Mutating a minibinder against a nuclear transport factor 2 family protein

The target is a nuclear transport factor 2 family protein from Tomitella gaofuii.

Target sequence: MTSEVIDVLTSAPQDQCHPPNHRQGSDTQEDTMTANAPENTADAIEPGLRRLTEDYIAAWNATDPGVRRMLVDRVWSVDGTYTDPLCDAVGRDAIDTAIAAMQGRLRAQLPGHRFILLEGPDAHHHQLRFRWGFRAGTAEPVIVGSDVAMRDVDGKLTTVLGFLDRVPG

Starting minibinder, 70 residues: SDLAAFESLDARNHSARSRRGMIRFLRFLARLARAQIAKSGGKDKEERAFLAILERKLREFLAVDREESR

Predicted starting complex, target first:
Amino acid sequence: MTSEVIDVLTSAPQDQCHPPNHRQGSDTQEDTMTANAPENTADAIEPGLRRLTEDYIAAWNATDPGVRRMLVDRVWSVDGTYTDPLCDAVGRDAIDTAIAAMQGRLRAQLPGHRFILLEGPDAHHHQLRFRWGFRAGTAEPVIVGSDVAMRDVDGKLTTVLGFLDRVPG
Amino acid sequence: SDLAAFESLDARNHSARSRRGMIRFLRFLARLARAQIAKSGGKDKEERAFLAILERKLREFLAVDREESR
């Protein structure tokens, strides 16, 4: 029902390379940034977080029902919940139904639009947050939302709480 | 059904900010539904039913927003 799905692939890959911007002569700042990204930042040390967020977004973009359900089962715990301004779903069956319903309505009306990751994921302890958009190509997103989520010890989502940050109009 | 979540929306479960965001979103969805109905020459019964739900919920949200903004 809600538009809190993300097309991670468009914005995610942050490959670190070198450097900076800048010139060289220097640059401790580039090294400092790498050195100042301690192992315990979720993005730096937890590749599973990136995959989880990518699979979450892929579930919202999957048009094949079997693929969508497989992604829901991979991402969510059995008793996981999903709540946004439009719906409150408990369990994988209800979550899959809610995603299918909203995705279908939005895609029918806005062909070529996809959910994408705009910011994050950002995480600490057993929780994470990210911001997503719904857009065509590289255009400005017509919908932007923010999700906060909790994970169990197996890394699956037990709770997702969604908010809409921007809608058309 | 896929319309059940919209039918169950309750404006009183929202803060003023969330309710105003939902008002904008419901207007957006209604614009899309109207465009789809127009493309079908008015014959898309499912989309007309959806639009009716959206318009009713939009009126309910607007009424609560006015009441709670005082």
């Amino acid at each position: 029902m809600t538009s809190e799905v993300i097309d991670v692939l468009t914005s995610a890959p942050q490959d670190q390379c070198h450097p900076p911007n800048h010139r060289q002569g220097s640059d401790t700042q580039e090294d400092t940034m790498t050195a100042n990204a301690p192992e315990n930042t979720a993005d730096a040390i937890e590749p599973g977080l990136r995959r989880l967020t990518e699979d979450y977004i892929a579930a919202w973009n999957a048009t094949d029902p079997g693929v969508r359900r497989m992604l829901v089962d991979r991402v969510w715990s059995v008793d996981g919940t999903y709540t946004d301004p439009l719906c409150d779903a408990v369990g994988r069956d209800a979550i899959d139904t809610a995603i299918a319903a909203m995705q279908g309505r939005l895609r029918a009306q806005l062909p070529g639009h996809r959910f994408i990751l705009l910011e994050g994921p950002d995480a600490h302890h057993h929780q994470l947050r990210f911001r997503w958009g719904f857009r065509a190509g590289t255009a400005e997103p017509v919908i932007v939302g923010s999700d906060v989520a909790m994970r169990d010890v197996d890394g699956k989502l037990t709770t997702v709480l969604g908010f809409l940050d921007r809608v058309p109009g | 059904s896929d319309l059940a979540a919209f039918e169950s929306l309750d404006a009183r479960n929202h803060s003023a900010r969330s309710r105003r965001g939902m008002i904008r979103f419901l207007r957006f969805l209604a614009r899309l539904a109207r465009a789809q109905i127009a493309k079908s020459g008015g014959k898309d019964k499912e989309e007309r039913a959806f639009l009716a739900i959206l318009e009713r919920k939009l009126r309910e949200f607007l009424a609560v927003d006015r009441e709670e903004s005082r």

Every structure and every verdict on binding here comes from computation, not from laboratory measurement.

What does Arg24Gly do to the starting binder, our first reference? Arg24, in the binder's second helix, only grazes the target's Val167, Pro168 and Gly169. Computed binding stays about the same, and the reference is kept. The binder shifts position, with Gly24 still brushing Val167 and Pro168, so the arginine probably contributes little in this design.

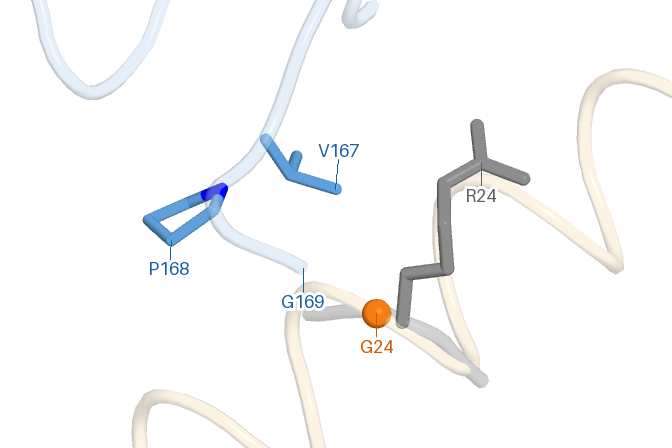
Arg24Gly near target Val167, Pro168 and Gly169, with the old side chain in gray, the new residue in orange and the target in blue. Here and below, any dashes link polar atoms that lie close in one sampled model; the text counts only contacts that most of the models share.

How about Arg24Ser, Ala33Thr and Phe50Glu together? Arg24 skims the target's tail, Ala33 in helix 2 skims its Gln109, and Phe50 in helix 3 rests against its Arg105. This mutant is predicted to bind worse and is dropped. Ser24 and Thr33 make only glancing contact, Glu50 forms a salt bridge with Arg105, and binder Phe6 leaves target Met102. The charge pair may be a poor trade for aromatic packing, though the mutations cannot be separated.

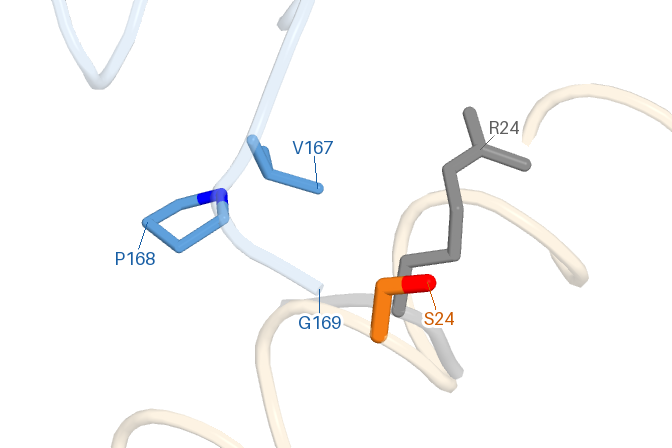
Arg24Ser beside target Val167, Pro168 and Gly169.

What happens with Leu3Asn, in helix 1? The leucine hardly reaches the target's Arg105. Computed binding goes up, and this mutant becomes the reference. Asn3 hydrogen-bonds to Arg105, while binder Asp2 gives up its salt bridge to that residue. An amide can accept a hydrogen bond from arginine, as leucine cannot, which plausibly explains the gain.

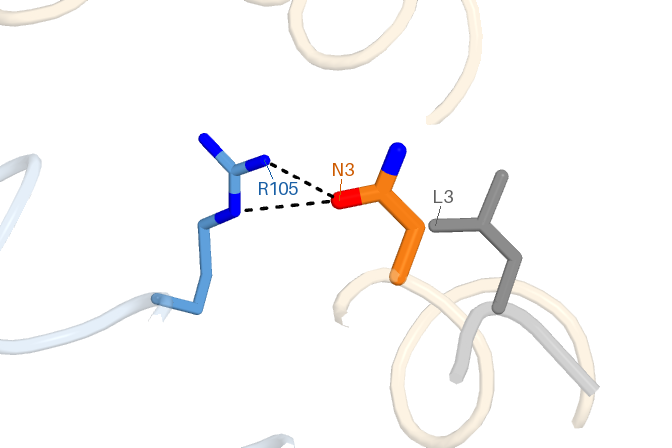
Leu3Asn and target Arg105.

Does Asp2Ala make a difference? Asp2, just ahead of helix 1, lies against the target's Ala101. The mutant is predicted to bind about as well, so the reference stands. Alanine keeps the same contact, suggesting that the negative charge is dispensable here.

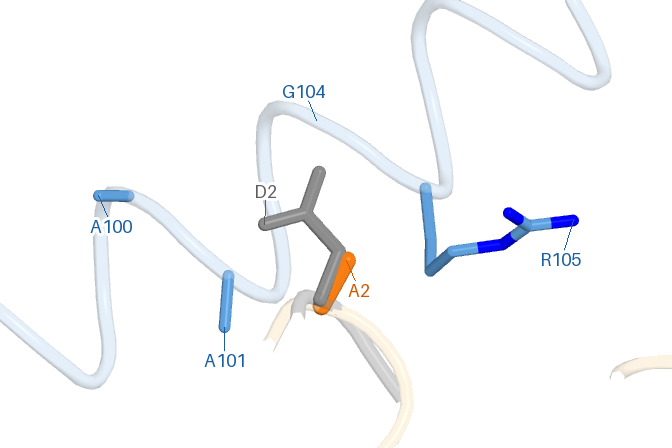
Asp2Ala with target Ala100, Ala101, Gly104 and Arg105.

What follows from Phe6Met, His14Met and Phe25Glu? Phe6 in helix 1 sits on the target's Leu86 and Met102. His14, in a loop, touches target Pro85 and hydrogen-bonds to its backbone, and Phe25 in helix 2 covers target Ile143 and Val167. The mutant is a far poorer predicted binder and is discarded. It cannot be placed reliably on the target, so its contacts are unknown. A charge facing a hydrophobic patch is a likely cost, but either methionine could also be responsible.

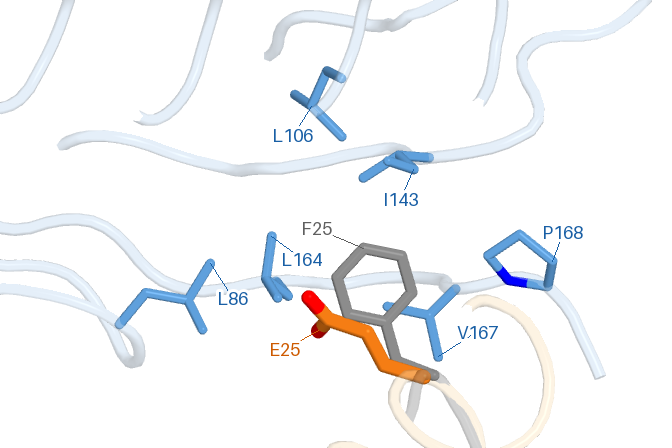
Phe25Glu laid onto the reference pose, near target Leu86, Ile143, Leu164 and Val167.

What does Phe50Leu do alone? In the reference, the ring lies against the target's Arg105 and Gln109. Computed binding goes down, and Phe50 stays. Leucine reaches Arg105 but no longer packs against Gln109, and binder Phe6 again loses target Met102. Together with the glutamate mutant, this suggests that a broad aromatic face suits these long target side chains.

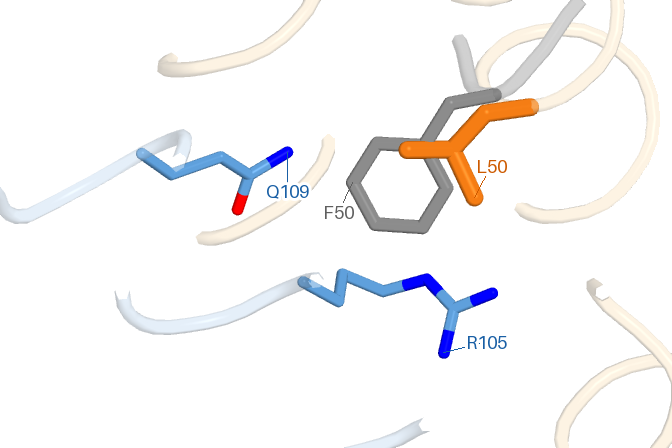
Phe50Leu beside target Arg105 and Gln109.

How do Asp2Leu, His14Val and Phe25Leu fare together? On the target, Asp2 meets Ala101, His14 holds Pro85, and Phe25 contacts Ile143 and Val167. The mutant is predicted to bind far more weakly and is set aside. There is no trustworthy pose to explain why. Like the mutant carrying His14Met, it changes both His14 and Phe25, which casts suspicion on those positions without singling out either.

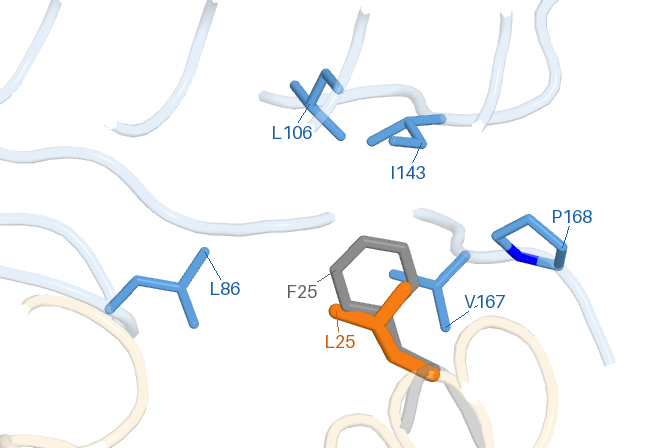
Phe25Leu laid onto the reference pose, near target Leu86, Ile143 and Val167.

What if Phe25Leu is paired with Glu47Gln? Phe25 sits on target Ile143 and Val167, while Glu47 in helix 3 has a salt bridge to target Arg105 and a hydrogen bond to Gln109. Computed binding goes up sharply, and both mutations enter the reference.

Leu25 keeps Val167, and Gln47 keeps the bond to Gln109. Elsewhere, binder Glu46 takes over the salt bridge with Arg105, Gln36 bonds to the backbone of target Ala108, and Asp2 meets target Gly104. The gain may come from this wider resettling, and neither mutation can claim it alone. Since Leu25 is acceptable here, His14Val or Asp2Leu looks the likelier problem in the previous mutant.

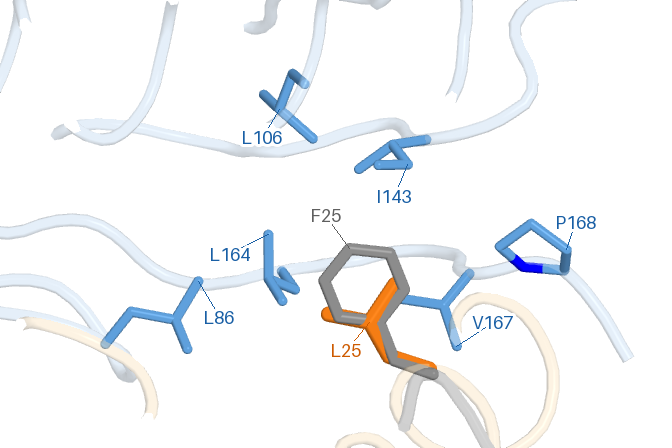
Phe25Leu among target Leu86, Ile143, Leu164 and Val167.

What comes of Ser15Gly, Gly21Leu and Glu46Asp? Loop residue Ser15 has no lasting contact, Gly21 in helix 2 just brushes target Val167, and Glu46 pairs with target Arg105. The mutant is predicted to bind more tightly and takes over as the reference. Gly15 remains uninvolved, Asp46 keeps the salt bridge, and Leu21 settles against target Leu164. Binder Arg17 now hydrogen-bonds to the target backbone at Asp165, as does Arg24 at Val167 and Gly169. The added hydrophobic contact is an appealing explanation, although Gly21Leu is not tested alone.

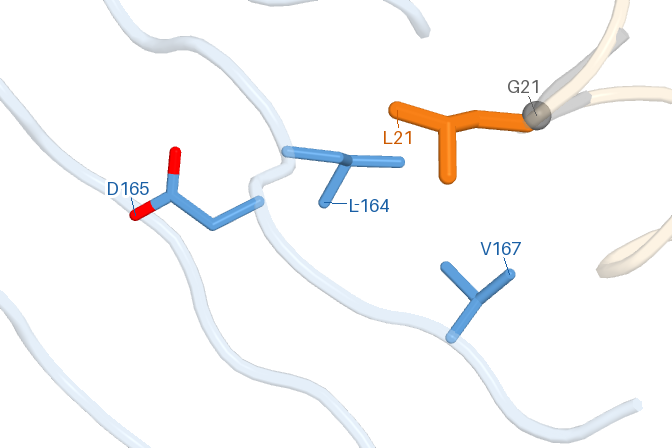
Gly21Leu with target Leu164, Asp165 and Val167.

Where do Asp2Glu, Asn3Glu and Leu25Val lead? The old residues touch the target's Gly104, Arg105 and Val167, respectively. The result is a poorer predicted binder, which is not kept. Both glutamates form salt bridges with Arg105 and Val25 still meets Val167, but binder Arg17 loses its backbone bond. Perhaps extra acids add little around an arginine already paired with binder Asp46, or the shorter valine fits less well.

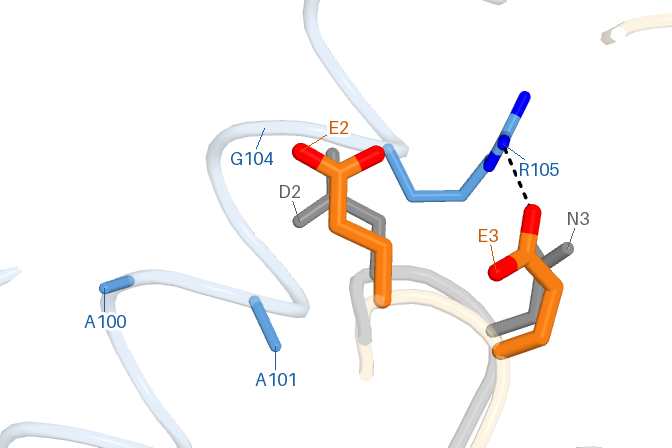
Asp2Glu and Asn3Glu near target Ala101, Gly104 and Arg105.

What is the effect of Phe28His? This helix 2 ring spans the target's Leu110 and Pro168. Computed binding hardly moves, and the reference keeps Phe28. Histidine retains Pro168 but lets go of Leu110, so a flat ring against the proline may be most of what this position needs.

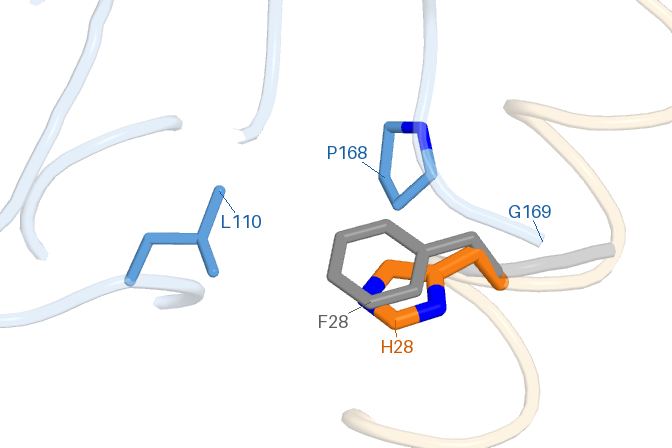
Phe28His with target Leu110, Pro168 and Gly169.

And Asp2Tyr? The aspartate currently rests on the target's Gly104. Predicted binding is essentially unchanged, and so is the reference. Tyrosine spreads across target Ala101, Gly104 and Arg105, yet the extra contact brings no clear benefit. As with alanine, the inference is that this position near the chain's end is tolerant.

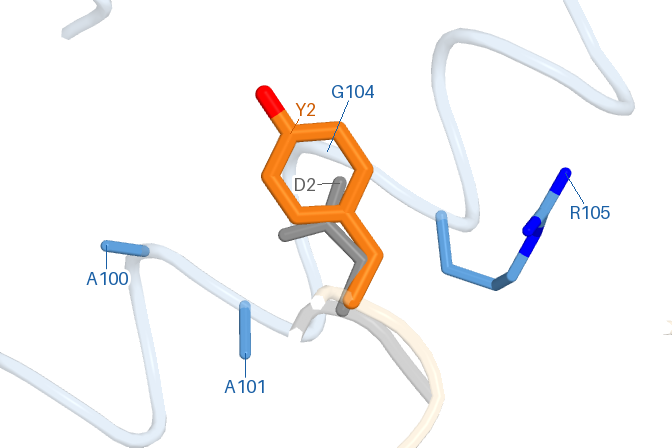
Asp2Tyr beside target Ala101, Gly104 and Arg105.

How does the binder take Ala5Val, Arg24Lys and Leu32Tyr? Ala5 in helix 1 touches target Leu86, Arg24 bonds to the backbone of the target's tail, and Leu32 in helix 2 lies on target Gln109 and Leu110. This mutant is predicted to bind more weakly and is dropped. Val5 adds target Met102, but Lys24 touches the tail without hydrogen bonds, Tyr32 loses Leu110, and binder Gln36 loses its bond to target Ala108. Lysine lacks arginine's forked array of hydrogen-bond donors, which may account for part of the loss.

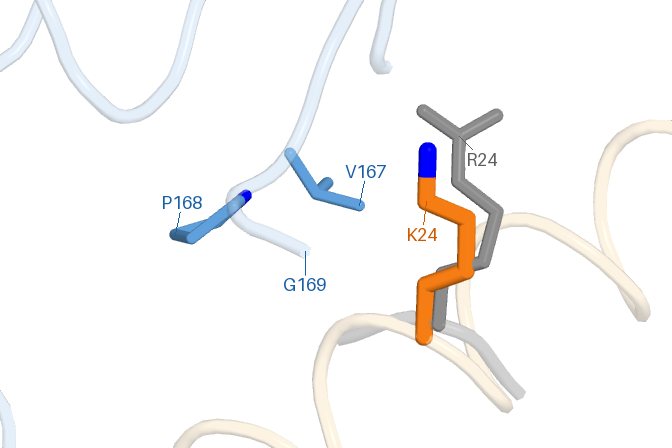
Arg24Lys beside target Val167, Pro168 and Gly169.

What about Leu9Ala, Arg24Gln and Gln47Asn? Loop residue Leu9 leans on target Leu86, Arg24 holds the tail, and Gln47 bonds to target Gln109. Computed binding goes down steeply, leaving the reference in place. Gln24 bonds to the target backbone at Val167 and Pro168, and Asn47 keeps Gln109, but Ala9 makes no stable contact. The binder shifts, and its Asp2, Asn3 and Ala5 lose their contacts. Trimming Leu9 may remove a support for the helix 1 region.

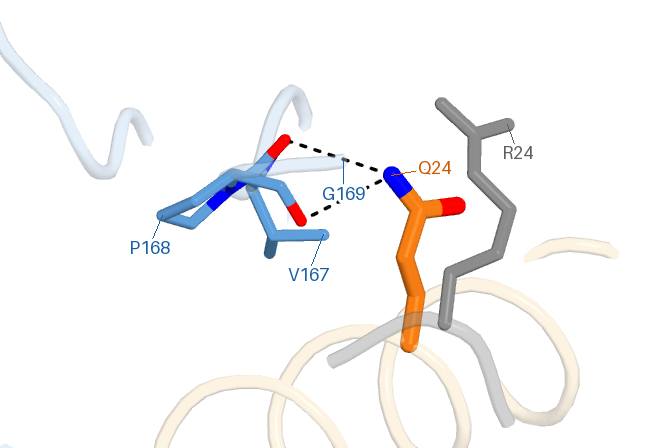
Arg24Gln with target Val167, Pro168 and Gly169, the old binder laid onto the new pose.

What do Asp2Leu, Arg24Leu and Gln47Asn do together? Their target partners in the reference are Gly104, the Val167 and Gly169 backbone, and Gln109. The mutant is predicted to bind far worse and is rejected. Leu2 lies on target Ala101 and Arg105, Leu24 touches Val167 without hydrogen bonds, and Asn47 switches to Arg105. Binder Asn3, Ala5 and Phe6 all lose contacts. The missing tail bonds probably matter, but helix 1 loosens in both mutants carrying Gln47Asn, so the shorter amide is also suspect.

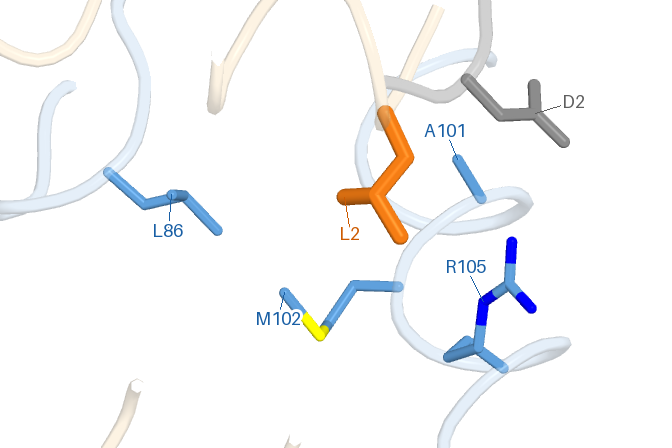
Asp2Leu with target Ala101, Met102 and Arg105, the old binder laid onto the new pose.

How do His14Tyr and Phe28Ile compare with the reference? His14 packs and hydrogen-bonds at target Pro85, and Phe28 covers target Leu110 and Pro168. The pair makes a poorer predicted binder and is not carried forward. Tyr14 preserves the Pro85 contacts, whereas Ile28 only grazes the tail. Binder Leu21 gains contacts, but Asp2 and Ala5 lose theirs, and Arg24 loses its bond to target Gly169. Since histidine is tolerated at position 28, losing the ring there seems the likelier cause.

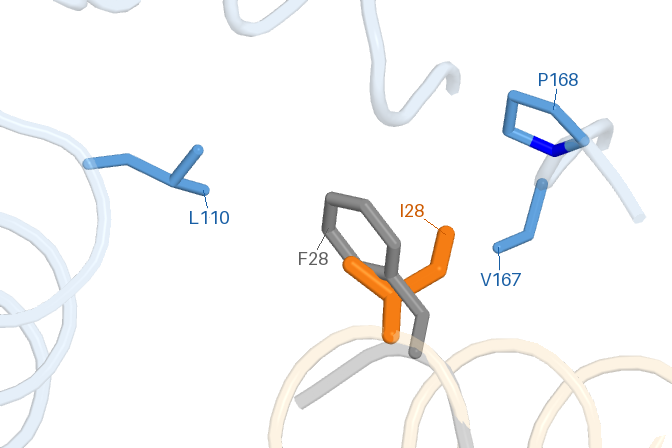
Phe28Ile near target Leu110, Val167 and Pro168.

What does Ala33Phe bring? The small alanine scarcely meets the target's Gln109. Computed binding goes down by a wide margin, so Ala33 stays. The new ring does lie against Gln109, but binder Leu29 loses its own contact there, while Asp2 and Ala5 come away from target Gly104 and Leu86. The added bulk probably disturbs how the whole binder sits.

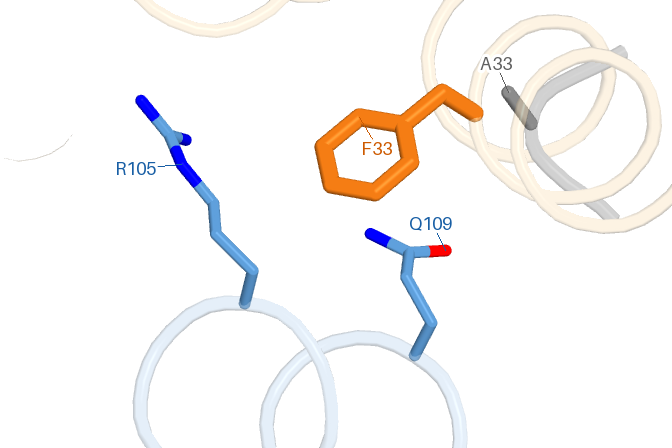
Ala33Phe with target Arg105 and Gln109.

What happens with Met22Phe and Leu29Phe, both in helix 2? Met22 contacts target Leu86, and Leu29 contacts target Gln109. The mutant is predicted to bind about as tightly, and the reference is retained. On the target, Phe22 reaches Pro85, Leu86 and Leu164, and Phe29 reaches Leu106, Gln109 and Leu110. There appears to be room for both rings, but the contacts do not explain why no gain follows.

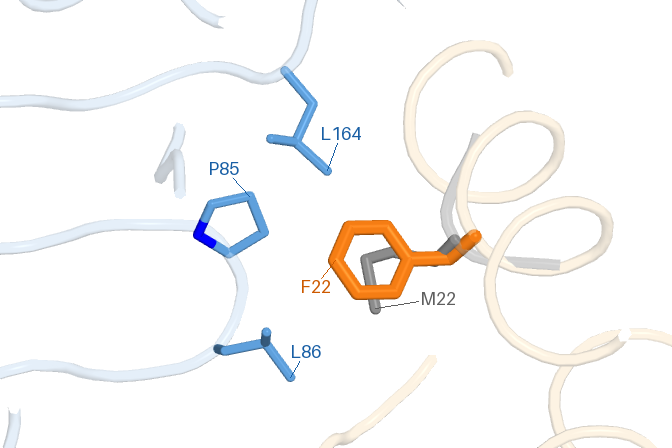
Met22Phe among target Pro85, Leu86 and Leu164.

The best design overall carries Leu3Asn, Ser15Gly, Gly21Leu, Phe25Leu, Glu46Asp and Glu47Gln. It is predicted to bind far better than the starting binder, and its interface is modelled with confidence.

Final sequence: SDNAAFESLDARNHGARSRRLMIRLLRFLARLARAQIAKSGGKDKDQRAFLAILERKLREFLAVDREESR

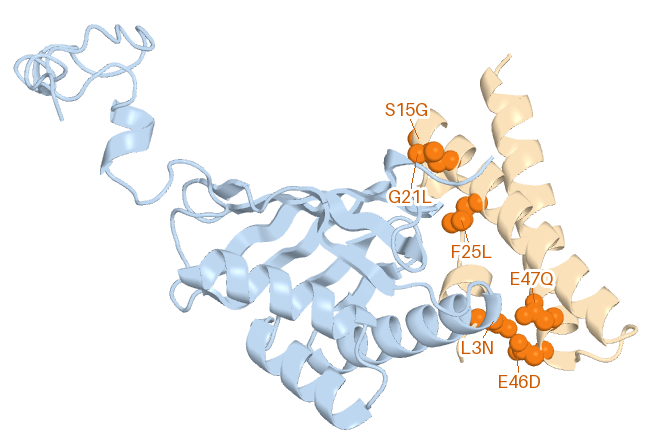
The final complex, with the target in pale blue, the binder in pale orange and the side chains that differ from the start as orange spheres.

Against this target, the predictions favor hydrophobic side chains over the nonpolar surface. Binder Ala5, Phe6, Leu9 and Met22 gather around target Leu86, with Phe6 also reaching Met102. Binder Leu21, Leu25 and Leu32 meet target Leu164, Val167 and Leu110, respectively. Rings appear preferable at binder position 28, against target Pro168, and at position 50, against target Arg105 and Gln109.

They also favor well-placed polar partners. Target Arg105 takes an amide at binder position 3 and an acid at 46, and target Gln109 takes a glutamine at 47. Binder His14, Arg17, Arg24 and Gln36 hydrogen-bond to the target's backbone. Once Arg24 makes its bonds, every mutant replacing it is predicted to bind worse, though each carries other mutations too.

The clearest things to avoid are a bulky ring at binder position 33 and the loss of the ring at 50. With less certainty, the predictions argue against a charge at 25, shorter side chains at 9 and 47, and nonaromatic replacements at 14 and 28. Extra contact from larger residues at 2, 22 and 29 brings no computed gain, so added bulk seems to count for less than keeping the binder seated across the whole site.